Sequence changes at the interface between a nanobody and an Oricola NIPSNAP family protein

The target is a NIPSNAP family protein from Oricola, or possibly one domain of it: MLYEMRVYEHVEGCADKVRQRFIEEVVPRLPGHGIELLGVFTDADSGMLTYLTRYEDEEARDKAWASFGGDEGWKAAKAASEANGPLIAKQHKTVLKPLVPGLPNS

The starting binder is a nanobody, numbered sequentially along its chain: QVQLVESGGGLVQPGGSLRLSCAASGFPFSMLIMNWYRQVPGQGLEWVTSILLNNITFYADSVKGRFTVSRDNPKSTVSLQMNSLKPEDTGVYYCMAIEVSRTAPKHWGQGTQVTVSS

The predicted pose of the binder on its target:
């Protein structure tokens, strides 16, 4: 199993918009693209959106995000939300391997 | 079709509390992402809070620490506890549901009025 942590560095003043778009447009579509969402957080200091996903391997992760990137509904939502400029300045992606087997889901 | 009915709005003095409720039907409630929005007079529609399928909650910065969202899957309801209410919280509060599905359809309630004034 391969885990990935992503952190979205929001554009100044866009933190609520980044969170709102993720909840409304990303989260509901993730299962249909084979992306298993394990948890979603905001960084307690920076407010940056942070989330954890799981995949069988690196190839499965790459295929899943390519599928998501081609989603016409997502592309339309992204374009609409970014009509006045991007909401996210930078993405940080960290691939993780479990140290302890069988991460808890509760 | 998903149907949403809000209740619990009313008139309250500054510093007071209200509890809003939204009853959902027409789709498995455990597969709905539930949201609260508000229409503040003279402003656009503002996102207030969301509660995900696993009870993870998110709040707009303007309400954080004062508002608490919760869901009751057996009763197919989402609730919004609003404490320490301010005049700027006045508005029509809408429940909104998103189906977890390929197209992520959104469904809106009719809204309930919240008025905070002395």
């Amino acid at each position: 199993m391969l885990y990935e942590m992503r952190v979205y560095e929001h554009v100044e003043g866009c933190a609520d918009k980044v969170r709102q778009r993720f909840i409304e447009e990303v989260v509901p579509r993730l299962p249909g693209h084979g992306i298993e969402l394990l948890g979603v957080f905001t960084d307690a200091d920076s407010g940056m959106l942070t989330y954890l996903t799981r995949y069988e391997d690196e190839e499965a992760r790459d295929k899943a995000w390519a599928s998501f990137g081609g989603d016409e509904g997502w592309k339309a939502a992204k374009a609409a939300s970014e009509a006045n400029g991007p909401l996210i300045a930078k993405q940080h992606k960290t691939v993780l391997k479990p140290l302890v087997p069988g991460l808890p889901n509760s | 079709q998903v149907q949403l009915v809000e209740s619990g709005g009313g008139l309250v003095q500054p510093g007071g509390s209200l509890r809003l409720s939204c009853a959902a039907s027409g789709f498995p409630f455990s597969m709905l992402i539930m949201n609260w929005y508000r229409q503040v007079p003279g402003q656009g529609l503002e996102w207030v809070t969301s509660i995900l399928l696993n009870n993870i909650t998110f709040y707009a910065d303007s309400v954080k620490g004062r508002f608490t969202v919760s869901r009751d899957n057996p009763k197919s309801t989402v609730s919004l506890q609003m404490n320490s209410l301010k005049p700027e919280d006045t508005g029509v509060y809408y429940c909104m549901a998103i189906e977890v599905s390929r197209t992520a359809p959104k469904h809106w309630g009719q809204g309930t009025q919240v008025t905070v004034s002395s």

All structures, and the effect of every mutation on binding, are computed rather than measured.

The first candidate carries I56M and F58L in the binder's CDR2 loop, where I56 only grazes target V40 and F58 rests against target I23, V40, F41 and T42. In essence, the pair pushes predicted binding upward, and the candidate becomes the running best. M56 lies along the target strand from L37 to V40, L58 meets target I23, V40 and L49, and binder K64 gains a hydrogen bond to target T42. Fuller coverage of the strand is a plausible cause, although the two mutations cannot be judged separately.

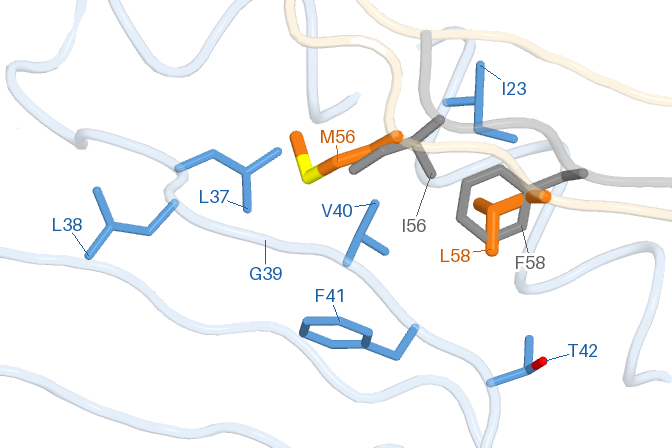
F58L and I56M near target I23 and L37 to T42, with old side chains in gray, new ones in orange and target residues in blue. Only one of the repeated predictions is pictured each time, with dashes for its possible hydrogen bonds; the text follows the consensus of the predictions, so the two can differ.

The next candidate combines L58G with M96L in CDR3. L58 touches target I23, V40 and L49, while M96 leans on target E24. Predicted target engagement is reduced relative to the running best, and both mutations are dropped. Neither new residue holds a steady contact, and binder L52 and M56 lose target I23 and V40, respectively. Glycine probably leaves a gap where leucine joins the target's helix and strands.

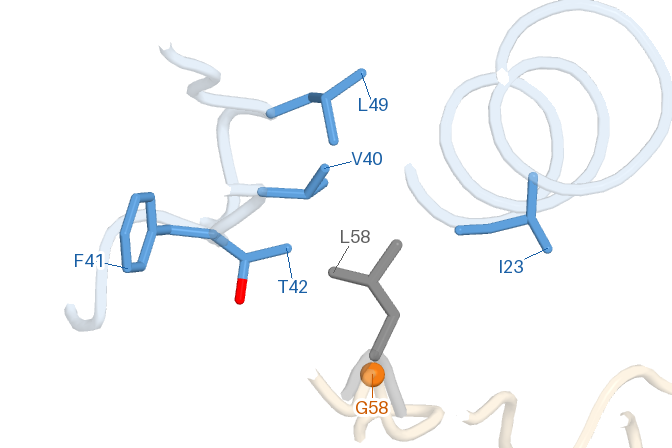
L58G beside target I23, V40, F41, T42 and L49.

S101I and A104D both alter CDR3 near target P28, which forms a backbone-to-backbone hydrogen bond with S101 and packs against A104. This variant is predicted to bind the target far worse and is discarded. It cannot be placed reliably on the target, so its contacts are unknown. A charged aspartate against the nonpolar proline ring may be costly, as may a branched isoleucine in the loop.

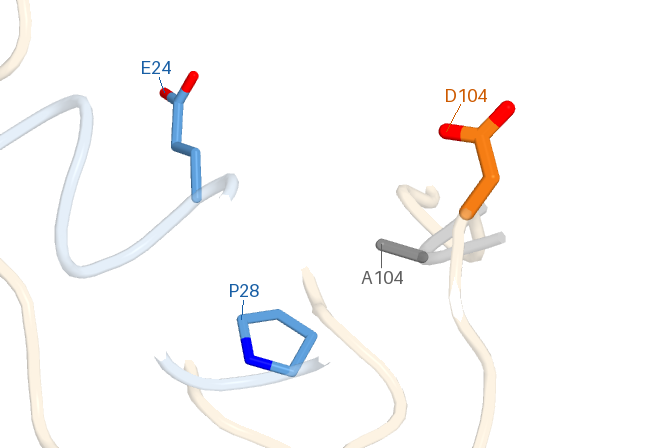
A104D with target E24 and P28.

Another candidate pairs L52V with R102P. L52 contacts target I23 and V27, and R102 has a backbone hydrogen bond with target R29. Together the mutations move predicted binding upward, and both are carried forward. V52 keeps only target I23, and P102 just brushes R29, so the contacts do not explain the gain. Proline might stiffen CDR3, and it also removes a positive charge near the target's arginine.

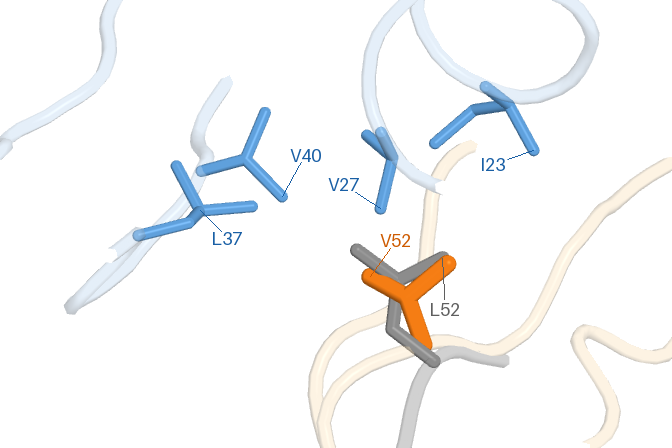
L52V among target I23, V27, L37 and V40.

L58H and I98L come next. In the running best, L58 sits against target I23, V40, F41 and L49, and I98 against target E24 and P28. The computed effect on engagement is a large reduction, and neither is kept. No dependable bound arrangement emerges. Polar histidine may suit the hydrophobic patch poorly, or leucine's different branching may spoil the fit against the target helix.

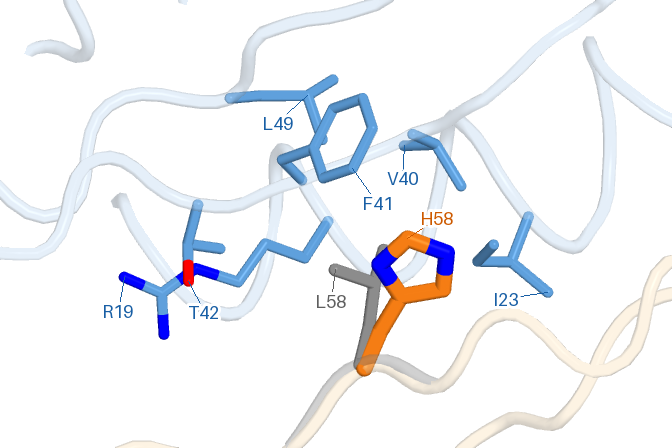
L58H, laid onto the earlier design's pose, with target R19, I23, V40, F41, T42 and L49.

N35D changes a CDR1 residue that lightly touches target I23, and the accompanying N55L changes a CDR2 residue with no lasting contact. The variant is expected to bind much less well and is set aside. Its position on the target is uncertain. One possible cause is the cost of burying a negative charge beside target I23 and near the acidic E24, though N55L may also contribute.

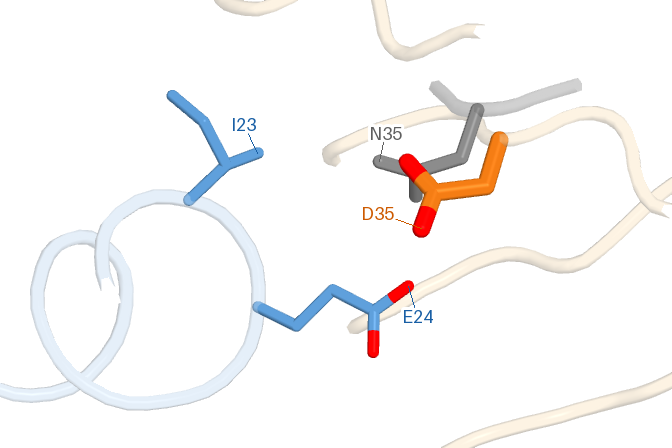
N35D next to target I23 and E24.

The following candidate introduces M31K and S101G. M31 has no steady partner on the target, whereas S101 bonds through its backbone to that of target P28. The pair raises predicted binding and enters the running best. K31 also stays free of the target, G101 preserves the bond, and binder K64 loses its hydrogen bond to target T42. These contacts offer no clear explanation, although glycine may let the loop bend with less strain.

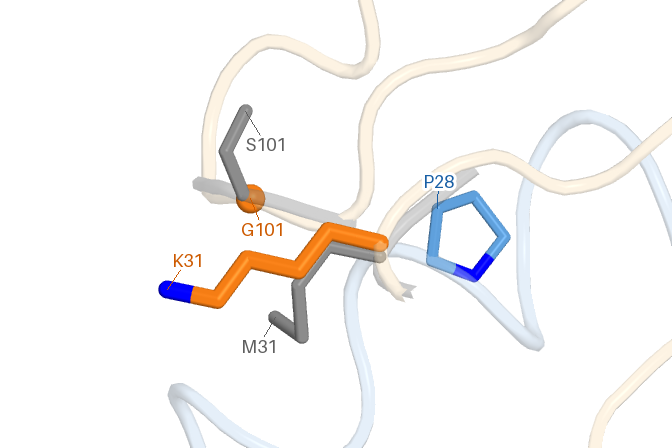
S101G and M31K, shown with target P28.

M56F is then combined with M96N. At this stage M56 packs only against target G39, and M96 against target E24. Modelled engagement improves relative to the running best, so both are retained. F56 spreads over target L38, G39, V40 and F41, while N96 makes no stable contact. In the binder's framework, W47 gains target I23 and Y37 loses target Q20. Because target G39 has no side chain, it plausibly leaves a flat surface for an aromatic ring, but N96 may share the credit.

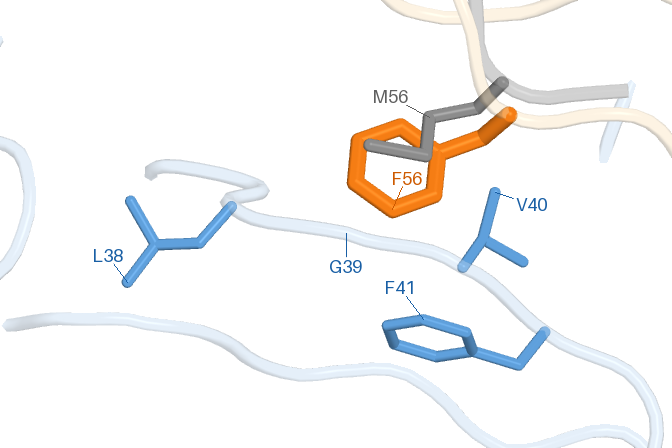
M56F alongside target L38, G39, V40 and F41.

Y59H and G101I replace two residues involved in backbone hydrogen bonds, Y59 with target R19 and G101 with target P28. This variant is predicted to bind far worse, leaving the running best unchanged. Both bonds give way to glancing contacts, and binder P102 loses its backbone bond with target R29. The new side chains probably shift the main chain, which would explain how they break bonds formed by the backbone.

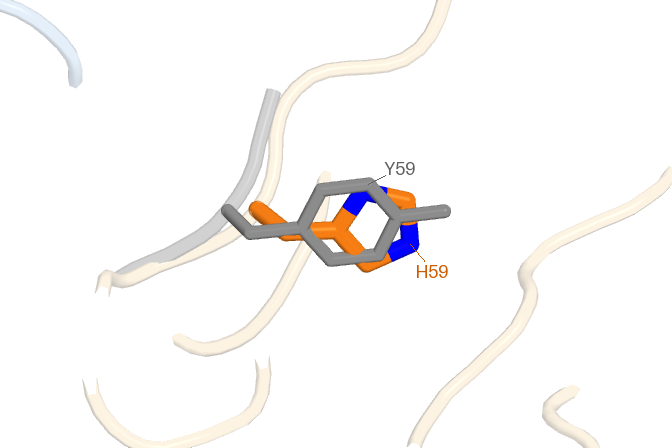
Y59H, with no target residue close enough to be drawn.

I33L and V100A alter hydrophobic residues that flank target P28, with I33 also touching target V27 and V100 also touching target P31. The combination drives predicted binding sharply downward and is not adopted. The modelled complex is too uncertain to yield contacts. Reshaping one side chain while shortening the other may undo a close fit around the target's prolines.

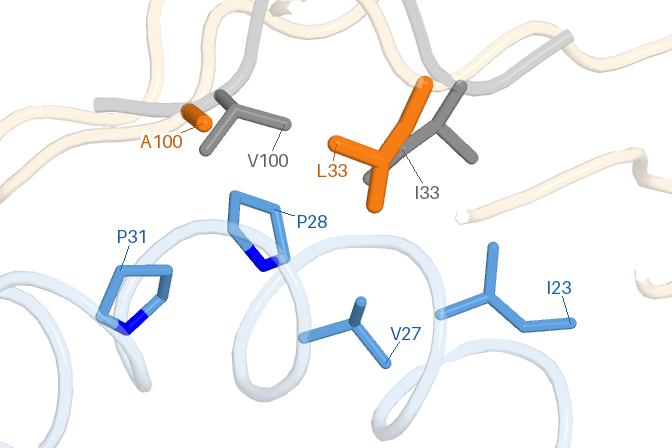
I33L and V100A with target I23, V27, P28 and P31.

A further candidate joins F29L, at a position without steady target contact, to F56I, where the ring covers target L38 to F41. Predicted engagement falls far below that of the running best, which keeps both phenylalanines. I56 reaches target L37, G39 and V40, but binder L53 loses target L37, and binder L58 and Y59 lose target R19. CDR2 seems to sit differently without the ring, and F29L could additionally disturb the binder's own fold.

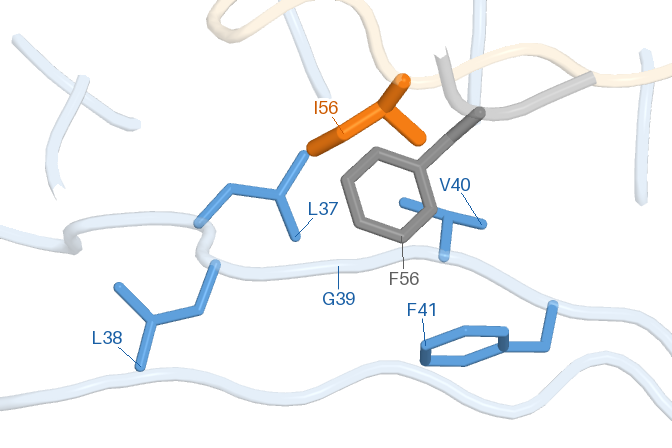
F56I against the target strand from L37 to F41.

G101A adds a methyl group at the backbone bond with target P28, while A104G removes one that rests on the same proline. The resulting variant is expected to bind far more weakly and is rejected. A101 merely skims target P28 and R29, without the hydrogen bond, and G104 hardly reaches P28. Even these small changes appear to loosen the hold of CDR3 on this part of the helix.

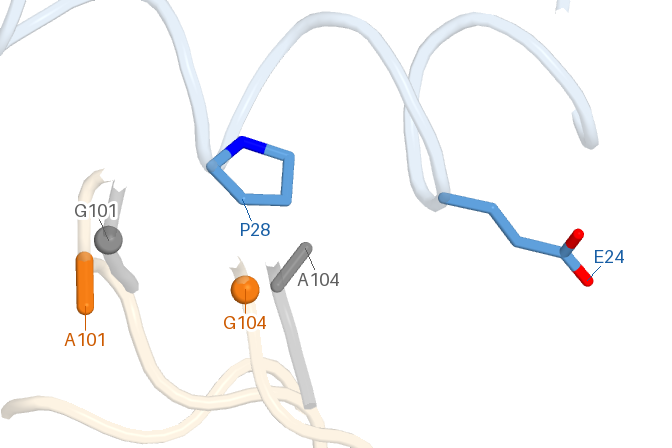
G101A and A104G near target E24 and P28.

N35G and P105K affect residues with little direct involvement, since N35 only grazes target I23 and P105 has no persistent contact. They push predicted binding upward and both join the running best. Neither new residue touches the target steadily, but binder L58 exchanges target R19 for L49, binder I98 gains target I23, and binder K106 packs against target E24. The benefit is probably indirect, arising as neighbouring side chains settle.

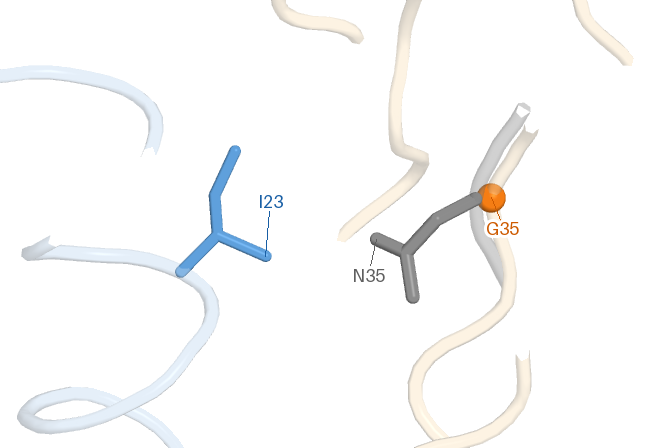
N35G beside target I23.

F56Y and G101Y place tyrosines in two loops. F56 currently lies on target G39, V40 and F41, and G101 bonds to the backbone of target P28. The effect on computed engagement is a large loss, and neither mutation is retained. Y56 contacts only target G39. Y101 keeps its bond and adds target P31 and G32, but binder P102 loses its bond with target R29 and binder I98 loses target I23. Either the hydroxyl at 56 or the ring at 101 may displace more useful contacts.

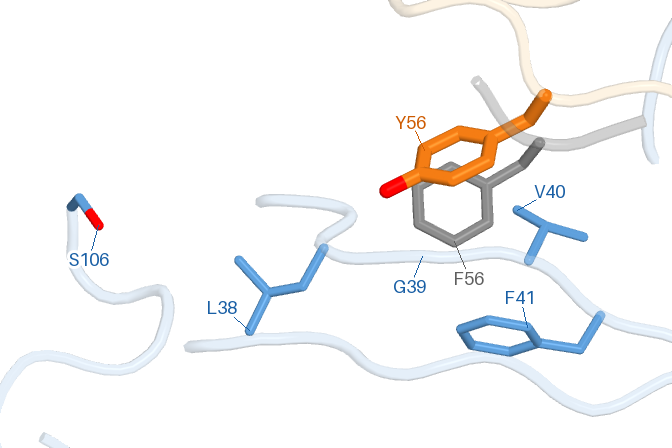
F56Y with target L38 to F41 and S106.

I33Y is tried with I98L. I33 meets target V27 and P28, and I98 meets target I23, E24 and P28. The variant is predicted to bind much worse and is abandoned, with no trustworthy placement on the target. Tyrosine may be too large for the space. Both candidates containing I98L fare badly, which casts suspicion on it, although it is never tested alone.

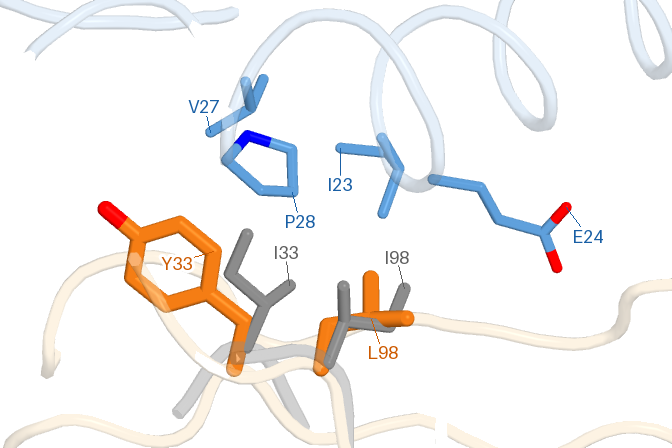
I98L and I33Y around target I23, E24, V27 and P28.

G101R and P102L change adjacent residues that have backbone hydrogen bonds with target P28 and R29, respectively. The pair leaves predicted binding essentially where it is, and the running best stands. Both bonds survive, L102 adds packing with target R29, G32 and H33, and binder V52 gains target V40. Position 101 can therefore accept a long side chain in this setting, perhaps because both backbone bonds remain intact.

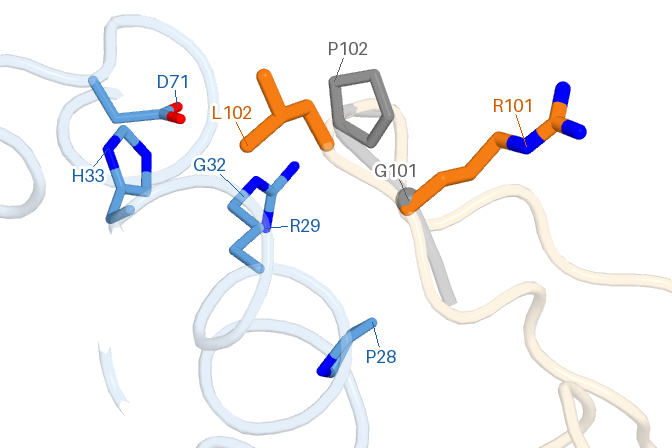
P102L and G101R with target P28, R29, G32, H33 and D71.

I33M is paired with Y59F. I33 rests on target V27 and P28, and Y59 has its backbone bond with target R19. Predicted engagement is greatly reduced relative to the running best, so both are dropped. Yet M33 keeps both partners and adds target I23, and F59 keeps the bond. Elsewhere, binder V52 gains target V40 and binder W47 loses target D16. The contacts do not account for so large a decline.

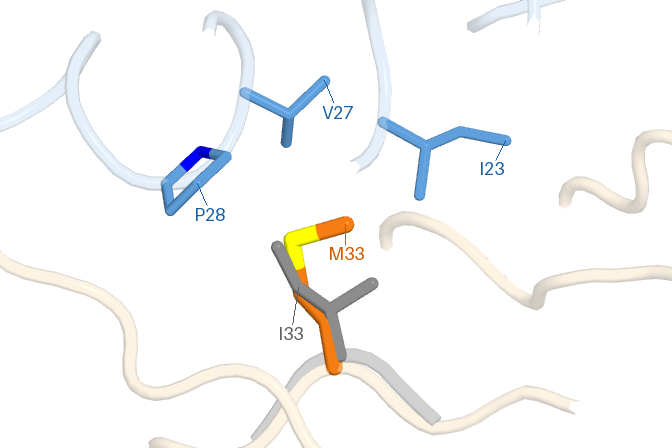
I33M near target I23, V27 and P28.

The best design overall is thus the one completed by N35G and P105K, which also carries M31K, L52V, I56F, F58L, M96N, S101G and R102P relative to the start. Its interface is modelled with confidence, and it is predicted to bind far better than the starting nanobody.

Its sequence is: QVQLVESGGGLVQPGGSLRLSCAASGFPFSKLIMGWYRQVPGQGLEWVTSIVLNNFTLYADSVKGRFTVSRDNPKSTVSLQMNSLKPEDTGVYYCNAIEVGPTAKKHWGQGTQVTVSS

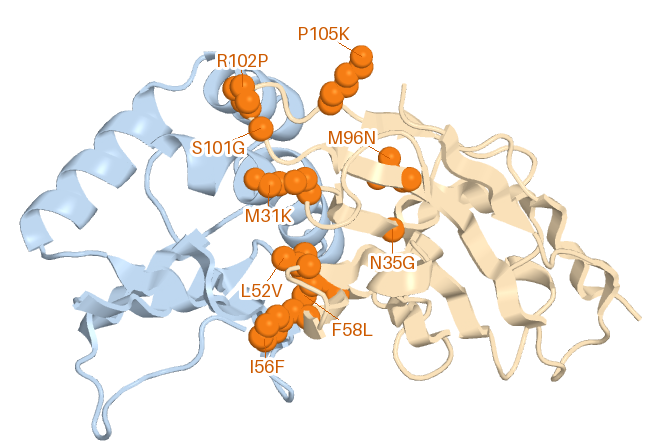
The whole final complex, with the target in pale blue, the binder in pale orange and side chains that differ from the start as orange spheres.

Taken together, the predictions favor a binder that covers the target's hydrophobic surface from I23, V27, P28 and P31 across to the strand from L37 to F41. On the strand side, they favor phenylalanine at binder position 56, over target G39, and leucine at 58, between target I23, V40 and L49, with binder L53 covering target L37 and L38. On the helix side, they favor keeping the binder's nonpolar I33, I98, V100 and A104, along with framework W47. Polar contacts complete the interface. Binder Y37 hydrogen bonds to target E24, binder K106 forms salt bridges with target E24 and E25, and binder D61 forms one with target R19.

The predictions also favor preserving the backbone hydrogen bonds that link binder positions 59, 101 and 102 to target R19, P28 and R29. Glycine and proline serve at 101 and 102, and arginine with leucine does about as well. Because the mutations always come in pairs, the warnings are provisional, but the predictions argue against aspartate at binder 35 or 104, glycine or histidine at 58, isoleucine or tyrosine in place of F56, and isoleucine, alanine or tyrosine at 101. They likewise discourage even conservative replacement of binder I33, Y59 or I98.